# Changing a minibinder against an excisionase family DNA-binding protein

The target is an excisionase family DNA-binding protein from Candidatus Magnetobacterium casensis.

Target sequence: MIKKTPPRPNAAVLSPGEACYVLGLSWNTLRPLLISGEIRHKRIGTRYIIPQQAIDDYLQSDVDRARAFAKTIIRGVK

Starting binder: SRRKDYRVQVRFGKLVTRVVRRIKKAGKVPKRTIRRILRRLRRQLMRVARKGGISKVLARLLVKAFMDVVADYVAKIQ

Backbone model:
């Protein structure tokens, strides 16, 4: 079982536990995203190494949707 | 999860609407006053996201997306 672990403030790469913490996901949800390539990473032996930028890129679609929603809200303000 | 994200963003919309209406009604105000209002709004959005169970990283990104949209609009109407 992968334990959710807060990353250090300056971490450039994350372990699976750190990525689970940051994304708010279980390992059972994160593992398919890594295997499918939806979240890019490197495997070194049995370890997953996940760049912080891969996390940011994965979240970008959620950010884009949030921005669009915010624009809709602003447009509705009288 | 995505359900938490949606509920949080609905609450964001309510807060943003209230603040933007306040600024619209106030007319032209000093830039320092606008900055203070927006800084408070950002803190409120972060608080809502964190209490709603959104991870720190995702909360920061969602709040930034909303605040960028609000700041751009406020700049246009001031």
């Amino acid at each position: 079982m992968i334990k959710k672990t807060p990353p250090r403030p300056n971490a450039a790469v994350l372990s699976p536990g750190e990525a689970c913490y940051v994304l708010g996901l279980s390992w059972n949800t994160l593992r398919p995203l890594l295997i499918s390539g939806e979240i890019r990473h490197k495997r070194i032996g049995t370890r997953y190494i996940i760049p912080q930028q891969a996390i940011d890129d994965y979240l970008q679609s959620d950010v884009d949707r949030a921005r669009a929603f915010a624009k809709t809200i602003i447009r509705g303000v009288k | 999860s995505r359900r938490k994200d949606y509920r949080v963003q609905v609450r964001f919309g309510k807060l943003v609407t209230r603040v933007v209406r306040r600024i619209k009604k106030a007319g032209k105000v000093p830039k320092r006053t606008i900055r203070r209002i927006l800084r408070r709004l950002r803190r409120q959005l972060m608080r809502v996201a964190r209490k709603g169970g959104i991870s720190k990283v995702l909360a920061r990104l969602l709040v930034k997306a909303f605040m960028d949209v609000v700041a751009d609009y406020v700049a246009k109407i001031q």

All structures and binding outcomes here are computed, and none is measured.

## Gln9Met + Leu61Tyr + Leu62Lys + Phe66Asp

The mutant Gln9Met + Leu61Tyr + Leu62Lys + Phe66Asp ranks worse than the starting binder. Binder Phe66, on helix 3, lies against target Ala66, Phe69 and Ala70, whereas aspartate only grazes the alanines. Binder Lys62 gains a salt bridge to target Asp62, Tyr61 keeps leucine's partners, and Met9 loses target Ala66. Putting a charge on a nonpolar patch is a plausible cost, though it is not tested alone.

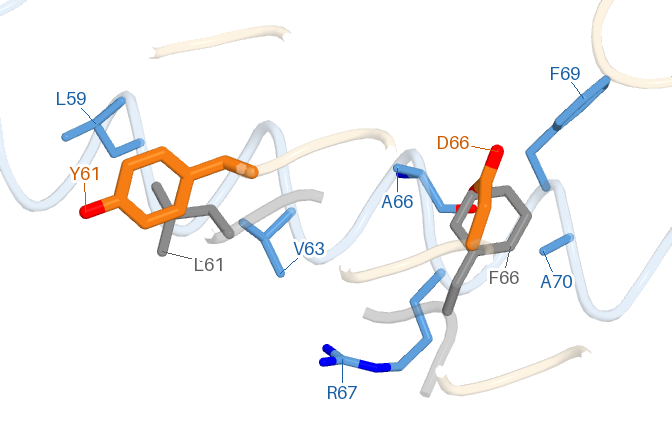
Phe66Asp and Leu61Tyr near target Leu59, Val63, Ala66, Phe69 and Ala70, with old side chains gray, new ones orange and target residues blue. Here and below, any dashes link polar atoms that lie close in one sampled model; the text follows the consensus of the predictions, so the two can differ.

## Val16Ile + Val57Ala + Leu61Asn + Phe66Glu

Together, Val16Ile + Val57Ala + Leu61Asn + Phe66Glu are predicted to impair binding. Binder Ile16 gains contact with target Ile73, but Ala57 and Asn61 withdraw from target Leu59, and Glu66 misses target Phe69. Helix 3 probably gives up too much hydrophobic surface.

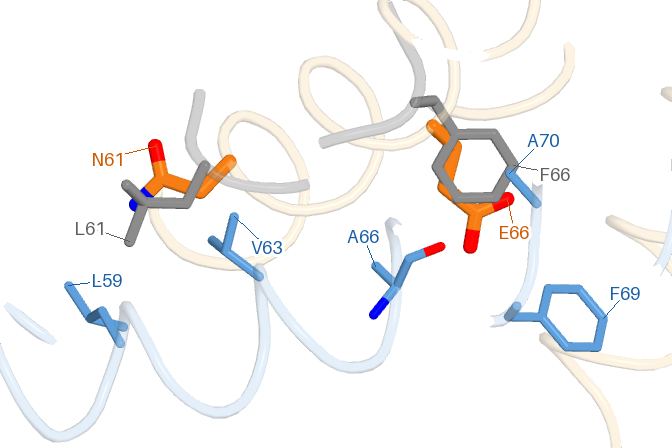
Phe66Glu and Leu61Asn beside target Leu59, Val63, Ala66, Phe69 and Ala70.

## Leu62Ile

Leu62Ile ranks about the same as the starting binder. Leucine on helix 3 skims target Asp62 and Ala66, while its isomer settles against Ala66. Binder Gln9 loses that same alanine, perhaps offsetting the gain, and the change is not kept.

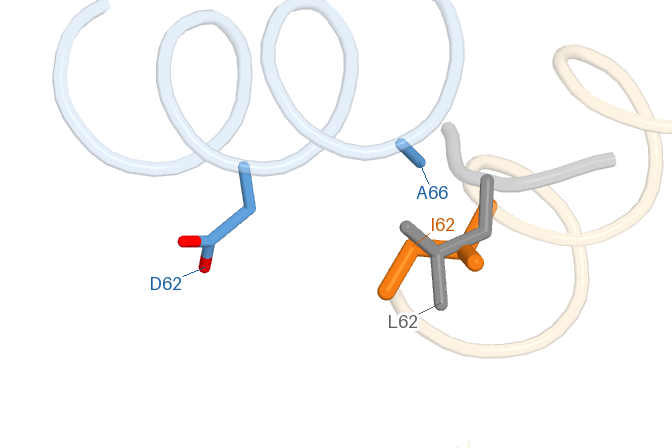
Leu62Ile next to target Asp62 and Ala66.

## Gln9His + Ser55Lys + Leu61Phe + Phe66Lys

Gln9His + Ser55Lys + Leu61Phe + Phe66Lys is far inferior by the score. The complex cannot be modelled reliably, so there are no new contacts to read. The changes put at risk both the nonpolar contacts of binder Phe66 and the hydrogen bond from binder Ser55 to the backbone of target Val22.

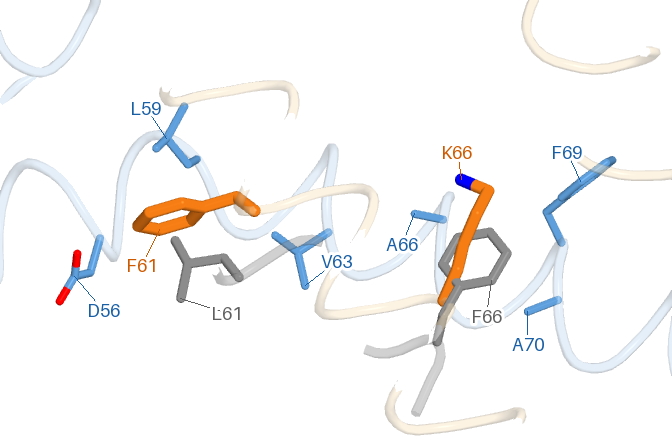
Phe66Lys and Leu61Phe with target Asp56, Leu59, Val63, Ala66, Phe69 and Ala70.

## Thr17Asp

Thr17Asp is predicted to be harmless but brings no gain, so threonine stays. This helix 1 position loosens its contact with target Val77. Binder Arg21 may compensate by meeting that valine and hydrogen bonding to the backbone of target Gly76.

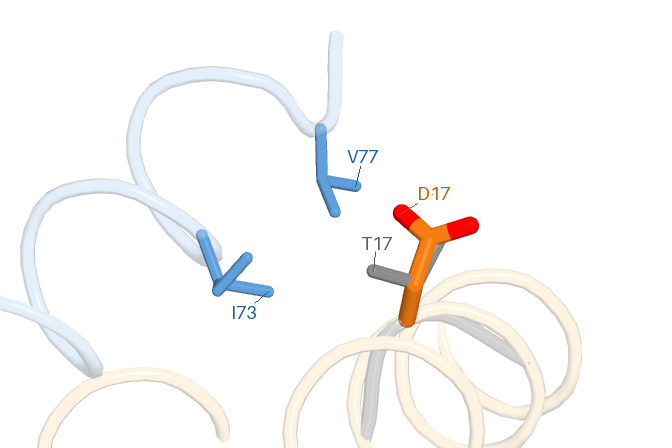
Thr17Asp near target Ile73 and Val77, with the old binder laid onto the new pose.

## Val57Lys

Val57Lys gives a better predicted binder and becomes the parent sequence. Valine on helix 3 hardly reaches target Val22 and Leu59. The longer lysine lies against both, adds target Ile55 and forms a salt bridge with target Asp56. Its hydrocarbon stem and charged tip seem to suit a nonpolar patch with an acidic edge.

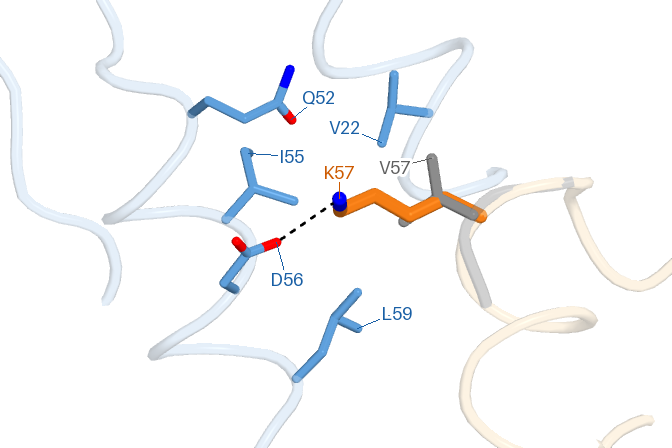
Val57Lys among target Val22, Gln52, Ile55, Asp56 and Leu59.

## Asp5Lys + Gln9Tyr + Lys57Val + Leu58Gln

Asp5Lys + Gln9Tyr + Lys57Val + Leu58Gln is predicted to improve binding, and all four changes enter the parent sequence. On helix 1, binder Asp5 sits near the like charge of target Asp62. Lysine turns that repulsion into a salt bridge, although it lies near target Arg65. Binder Gln58 hydrogen bonds to the same aspartate, and Tyr9 keeps contact with target Ala66 and Phe69.

Restoring binder Val57 gives up the bridge to target Asp56, and the valine now meets target Leu23. The better charge pairing around target Asp62 may outweigh that loss, but the credit belongs to the group.

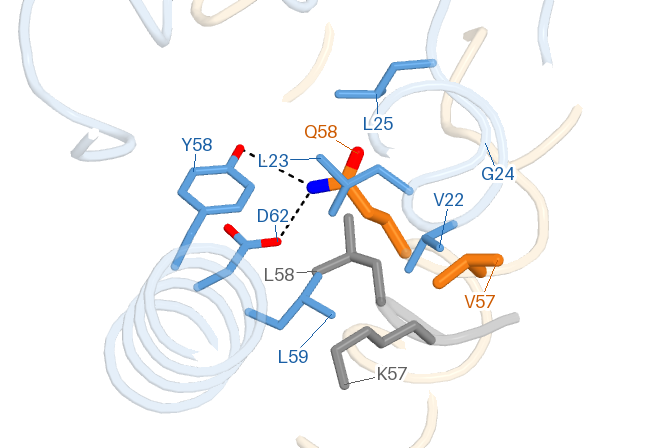
Lys57Val and Leu58Gln near target Val22, Leu23, Tyr58, Leu59 and Asp62.

## Lys5Leu + Val57Phe + Asp68Gly + Val69Gly

With Lys5Leu + Val57Phe + Asp68Gly + Val69Gly, the mutant ranks far worse. No dependable arrangement of the complex emerges, so any explanation is tentative. Leucine cannot keep the salt bridge to target Asp62, and binder position 69 loses the side chain that meets target Arg67, Ala70 and Lys71. Adjacent glycines may also destabilize helix 3.

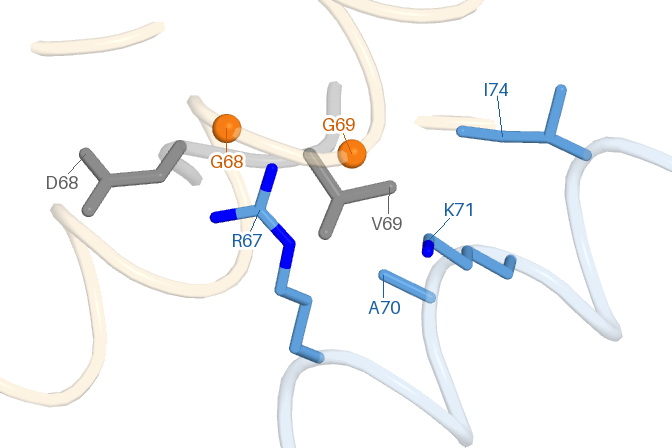
Val69Gly and Asp68Gly with target Arg67, Ala70, Lys71 and Ile74.

## Val10Lys + Lys14Pro + Ser55Pro + Leu62Ile

Val10Lys + Lys14Pro + Ser55Pro + Leu62Ile is superior by the score and becomes the parent sequence. In the binder's loop, Ser55 hydrogen bonds to the backbone of target Leu23, whereas proline rests its nonpolar ring on target Leu25. Binder Ile62 adds target Ala66, Lys10 only brushes target Phe69, and position 14 has no lasting contact before or after.

Elsewhere, binder Arg2 and Lys5 gain packing while Gln58 loses its hydrogen bond. Since Leu62Ile alone is neutral in the starting binder, the loop contact is an appealing explanation, but no mutant isolates it.

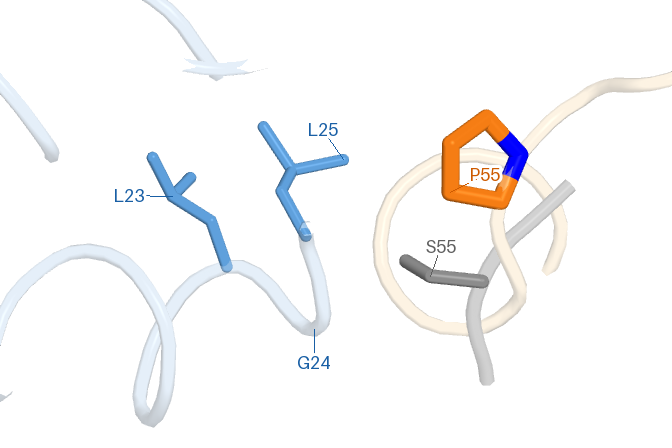
Ser55Pro beside target Leu23, Gly24 and Leu25.

## Arg21Gln

Arg21Gln leaves the ranking essentially unchanged and is not carried forward. Both side chains on helix 1 only skim target Val77 and Lys78, which suggests that the charge here matters little.

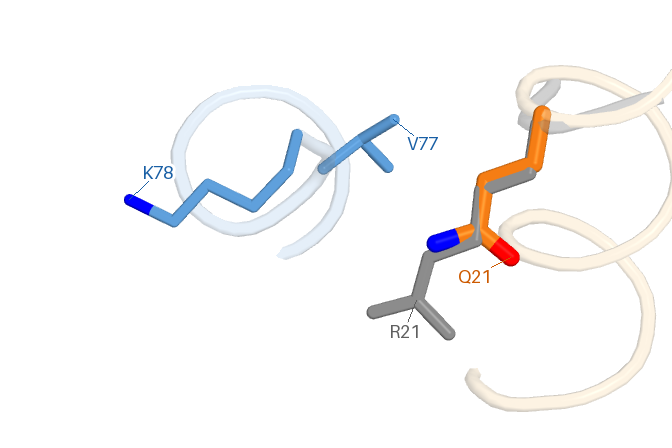
Arg21Gln near target Val77 and Lys78.

## Tyr73Phe

Tyr73Phe is predicted to be harmless, and the parent sequence keeps tyrosine. Either ring on helix 3 rests against target Ile74, so the hydroxyl appears dispensable.

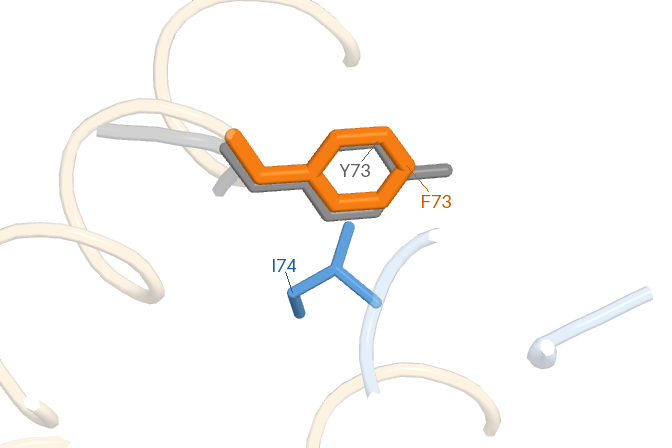
Tyr73Phe beside target Ile74.

## Lys10Ala

Lys10Ala ranks about level with the parent sequence and is not adopted. Lysine and alanine both make only glancing contact with target Phe69, so the lysine side chain probably contributes little.

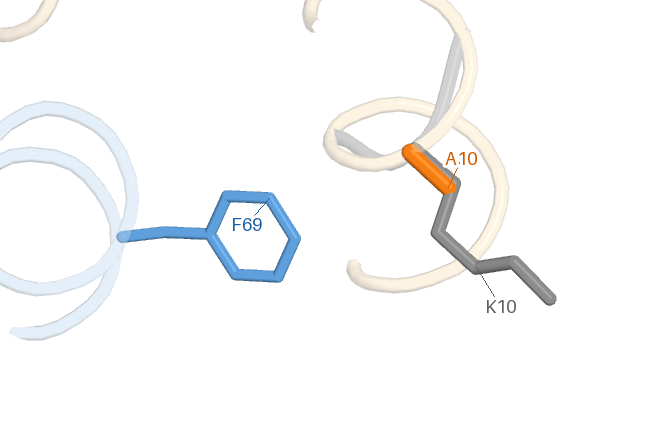
Lys10Ala near target Phe69.

## Phe66Trp

By the score, Phe66Trp is neither superior nor inferior, and phenylalanine stays. Both rings cover target Ala66, Phe69, Ala70 and Ile73. The patch seems to accept a larger aromatic group without rewarding it.

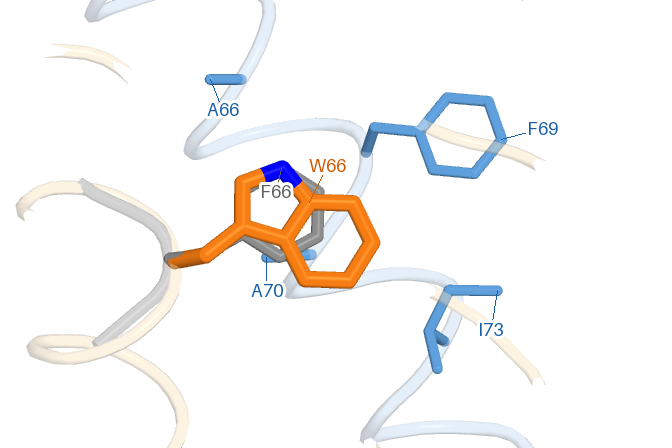
Phe66Trp against target Ala66, Phe69, Ala70 and Ile73.

## Val16Ile + Leu61Trp + Val69Ser + Tyr73Asp

Val16Ile + Leu61Trp + Val69Ser + Tyr73Asp makes a poorer predicted binder. Binder Trp61 extends beyond target Leu59 to Asp56, Gln60 and Val63, and binder Ile16 keeps target Ile73. However, binder Ser69 loses most of valine's packing, and Asp73 places a charge against target Ile74. These polar changes probably cost more than the tryptophan's wider reach returns.

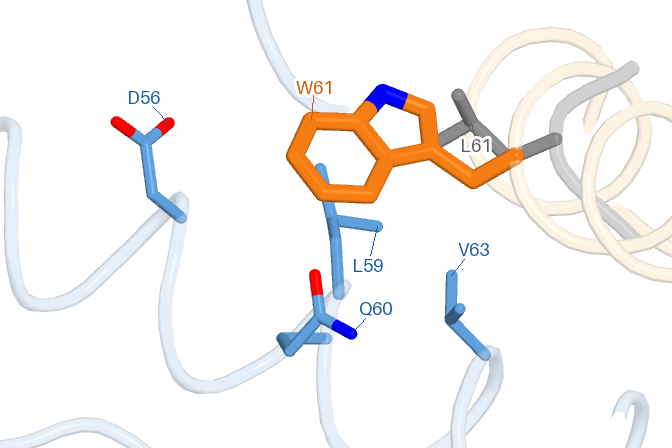
Leu61Trp among target Asp56, Leu59, Gln60 and Val63.

## Arg2Tyr + Val16Gly + Arg21Val + Ile62Thr

The combination Arg2Tyr + Val16Gly + Arg21Val + Ile62Thr is predicted to be very harmful. Binder Gly16 loses target Ile73 and may weaken helix 1, while Thr62 keeps its partners but is more polar. Binder Tyr2 still meets target Arg65, and position 21 stays peripheral. The effect seems to spread, as binder Tyr6, Tyr9 and Phe66 also lose contacts.

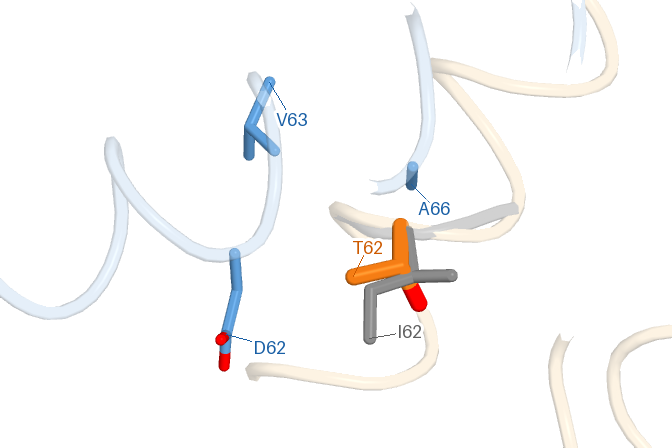
Ile62Thr beside target Asp62, Val63 and Ala66.

## Tyr6Arg + Pro14Lys + Val20Ile + Gln58Lys

Tyr6Arg + Pro14Lys + Val20Ile + Gln58Lys ranks far worse. Binder Lys58 gains a salt bridge to target Asp62 and a hydrogen bond to target Tyr58, Ile20 adds target Ile74, and position 14 stays out of contact. Against that, replacing binder Tyr6 removes a ring from target Phe69, and binder Lys24 loses its hydrogen bond to the backbone of target Lys78. These losses along helix 1 may dominate.

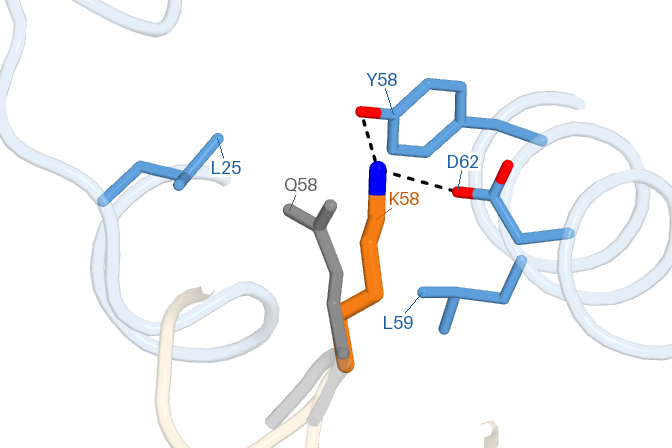
Gln58Lys near target Leu25, Tyr58, Leu59 and Asp62.

## Tyr9Gln + Gln58Leu + Ile62Leu + Phe66Trp

Tyr9Gln + Gln58Leu + Ile62Leu + Phe66Trp is predicted to impair binding severely. Three changes restore starting residues: binder Gln9 loses target Arg65, Leu62 loses target Ala66, and Leu58 sets a nonpolar group against target Asp62. Binder Trp66 keeps its partners and is neutral alone, which points to the reversions or the combination. These modest shifts do not fully explain so large a drop.

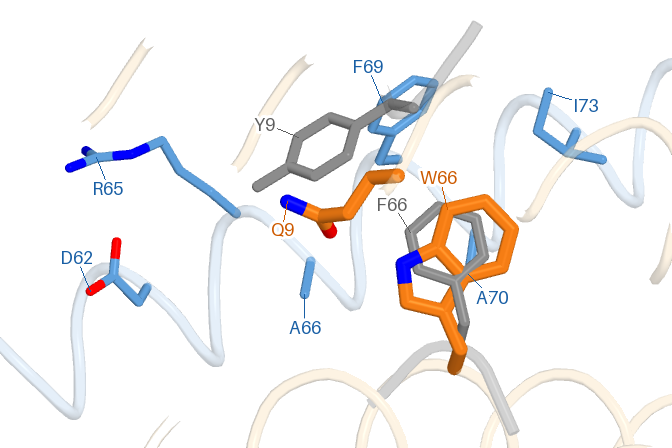
Phe66Trp and Tyr9Gln with target Asp62, Arg65, Ala66, Phe69, Ala70 and Ile73.

## What this target wants

The best design ranks far better than the start and has a confidently predicted interface. It carries Asp5Lys + Gln9Tyr + Val10Lys + Lys14Pro + Ser55Pro + Leu58Gln + Leu62Ile.

Final binder: SRRKKYRVYKRFGPLVTRVVRRIKKAGKVPKRTIRRILRRLRRQLMRVARKGGIPKVQARLIVKAFMDVVADYVAKIQ

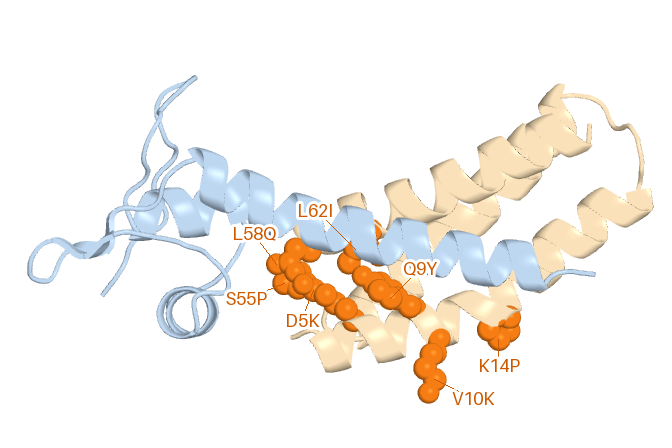
The final complex, with the target pale blue, the binder pale orange and side chains that differ from the start as orange spheres.

The predictions favor a largely hydrophobic face on binder helix 3, with Leu61, Ile62, Val69 and aromatic rings at 66 and 73 following the target from Leu59 to Ile74. On binder helix 1, they favor Tyr6 and Tyr9 around target Phe69, Val16 against target Ile73, and a positive charge at position 5 for target Asp62. Binder Pro55 fits beside target Leu25. Most of these preferences are inferred from grouped changes. Lysine at binder position 57 is predicted to help on its own, although the best design has valine there.

The predictions tolerate the single changes tried at binder positions 10, 17 and 21. They disfavor combinations that put a charge at binder position 66 or 73, add glycines to the helices, or strip nonpolar contacts, even when a new salt bridge forms elsewhere.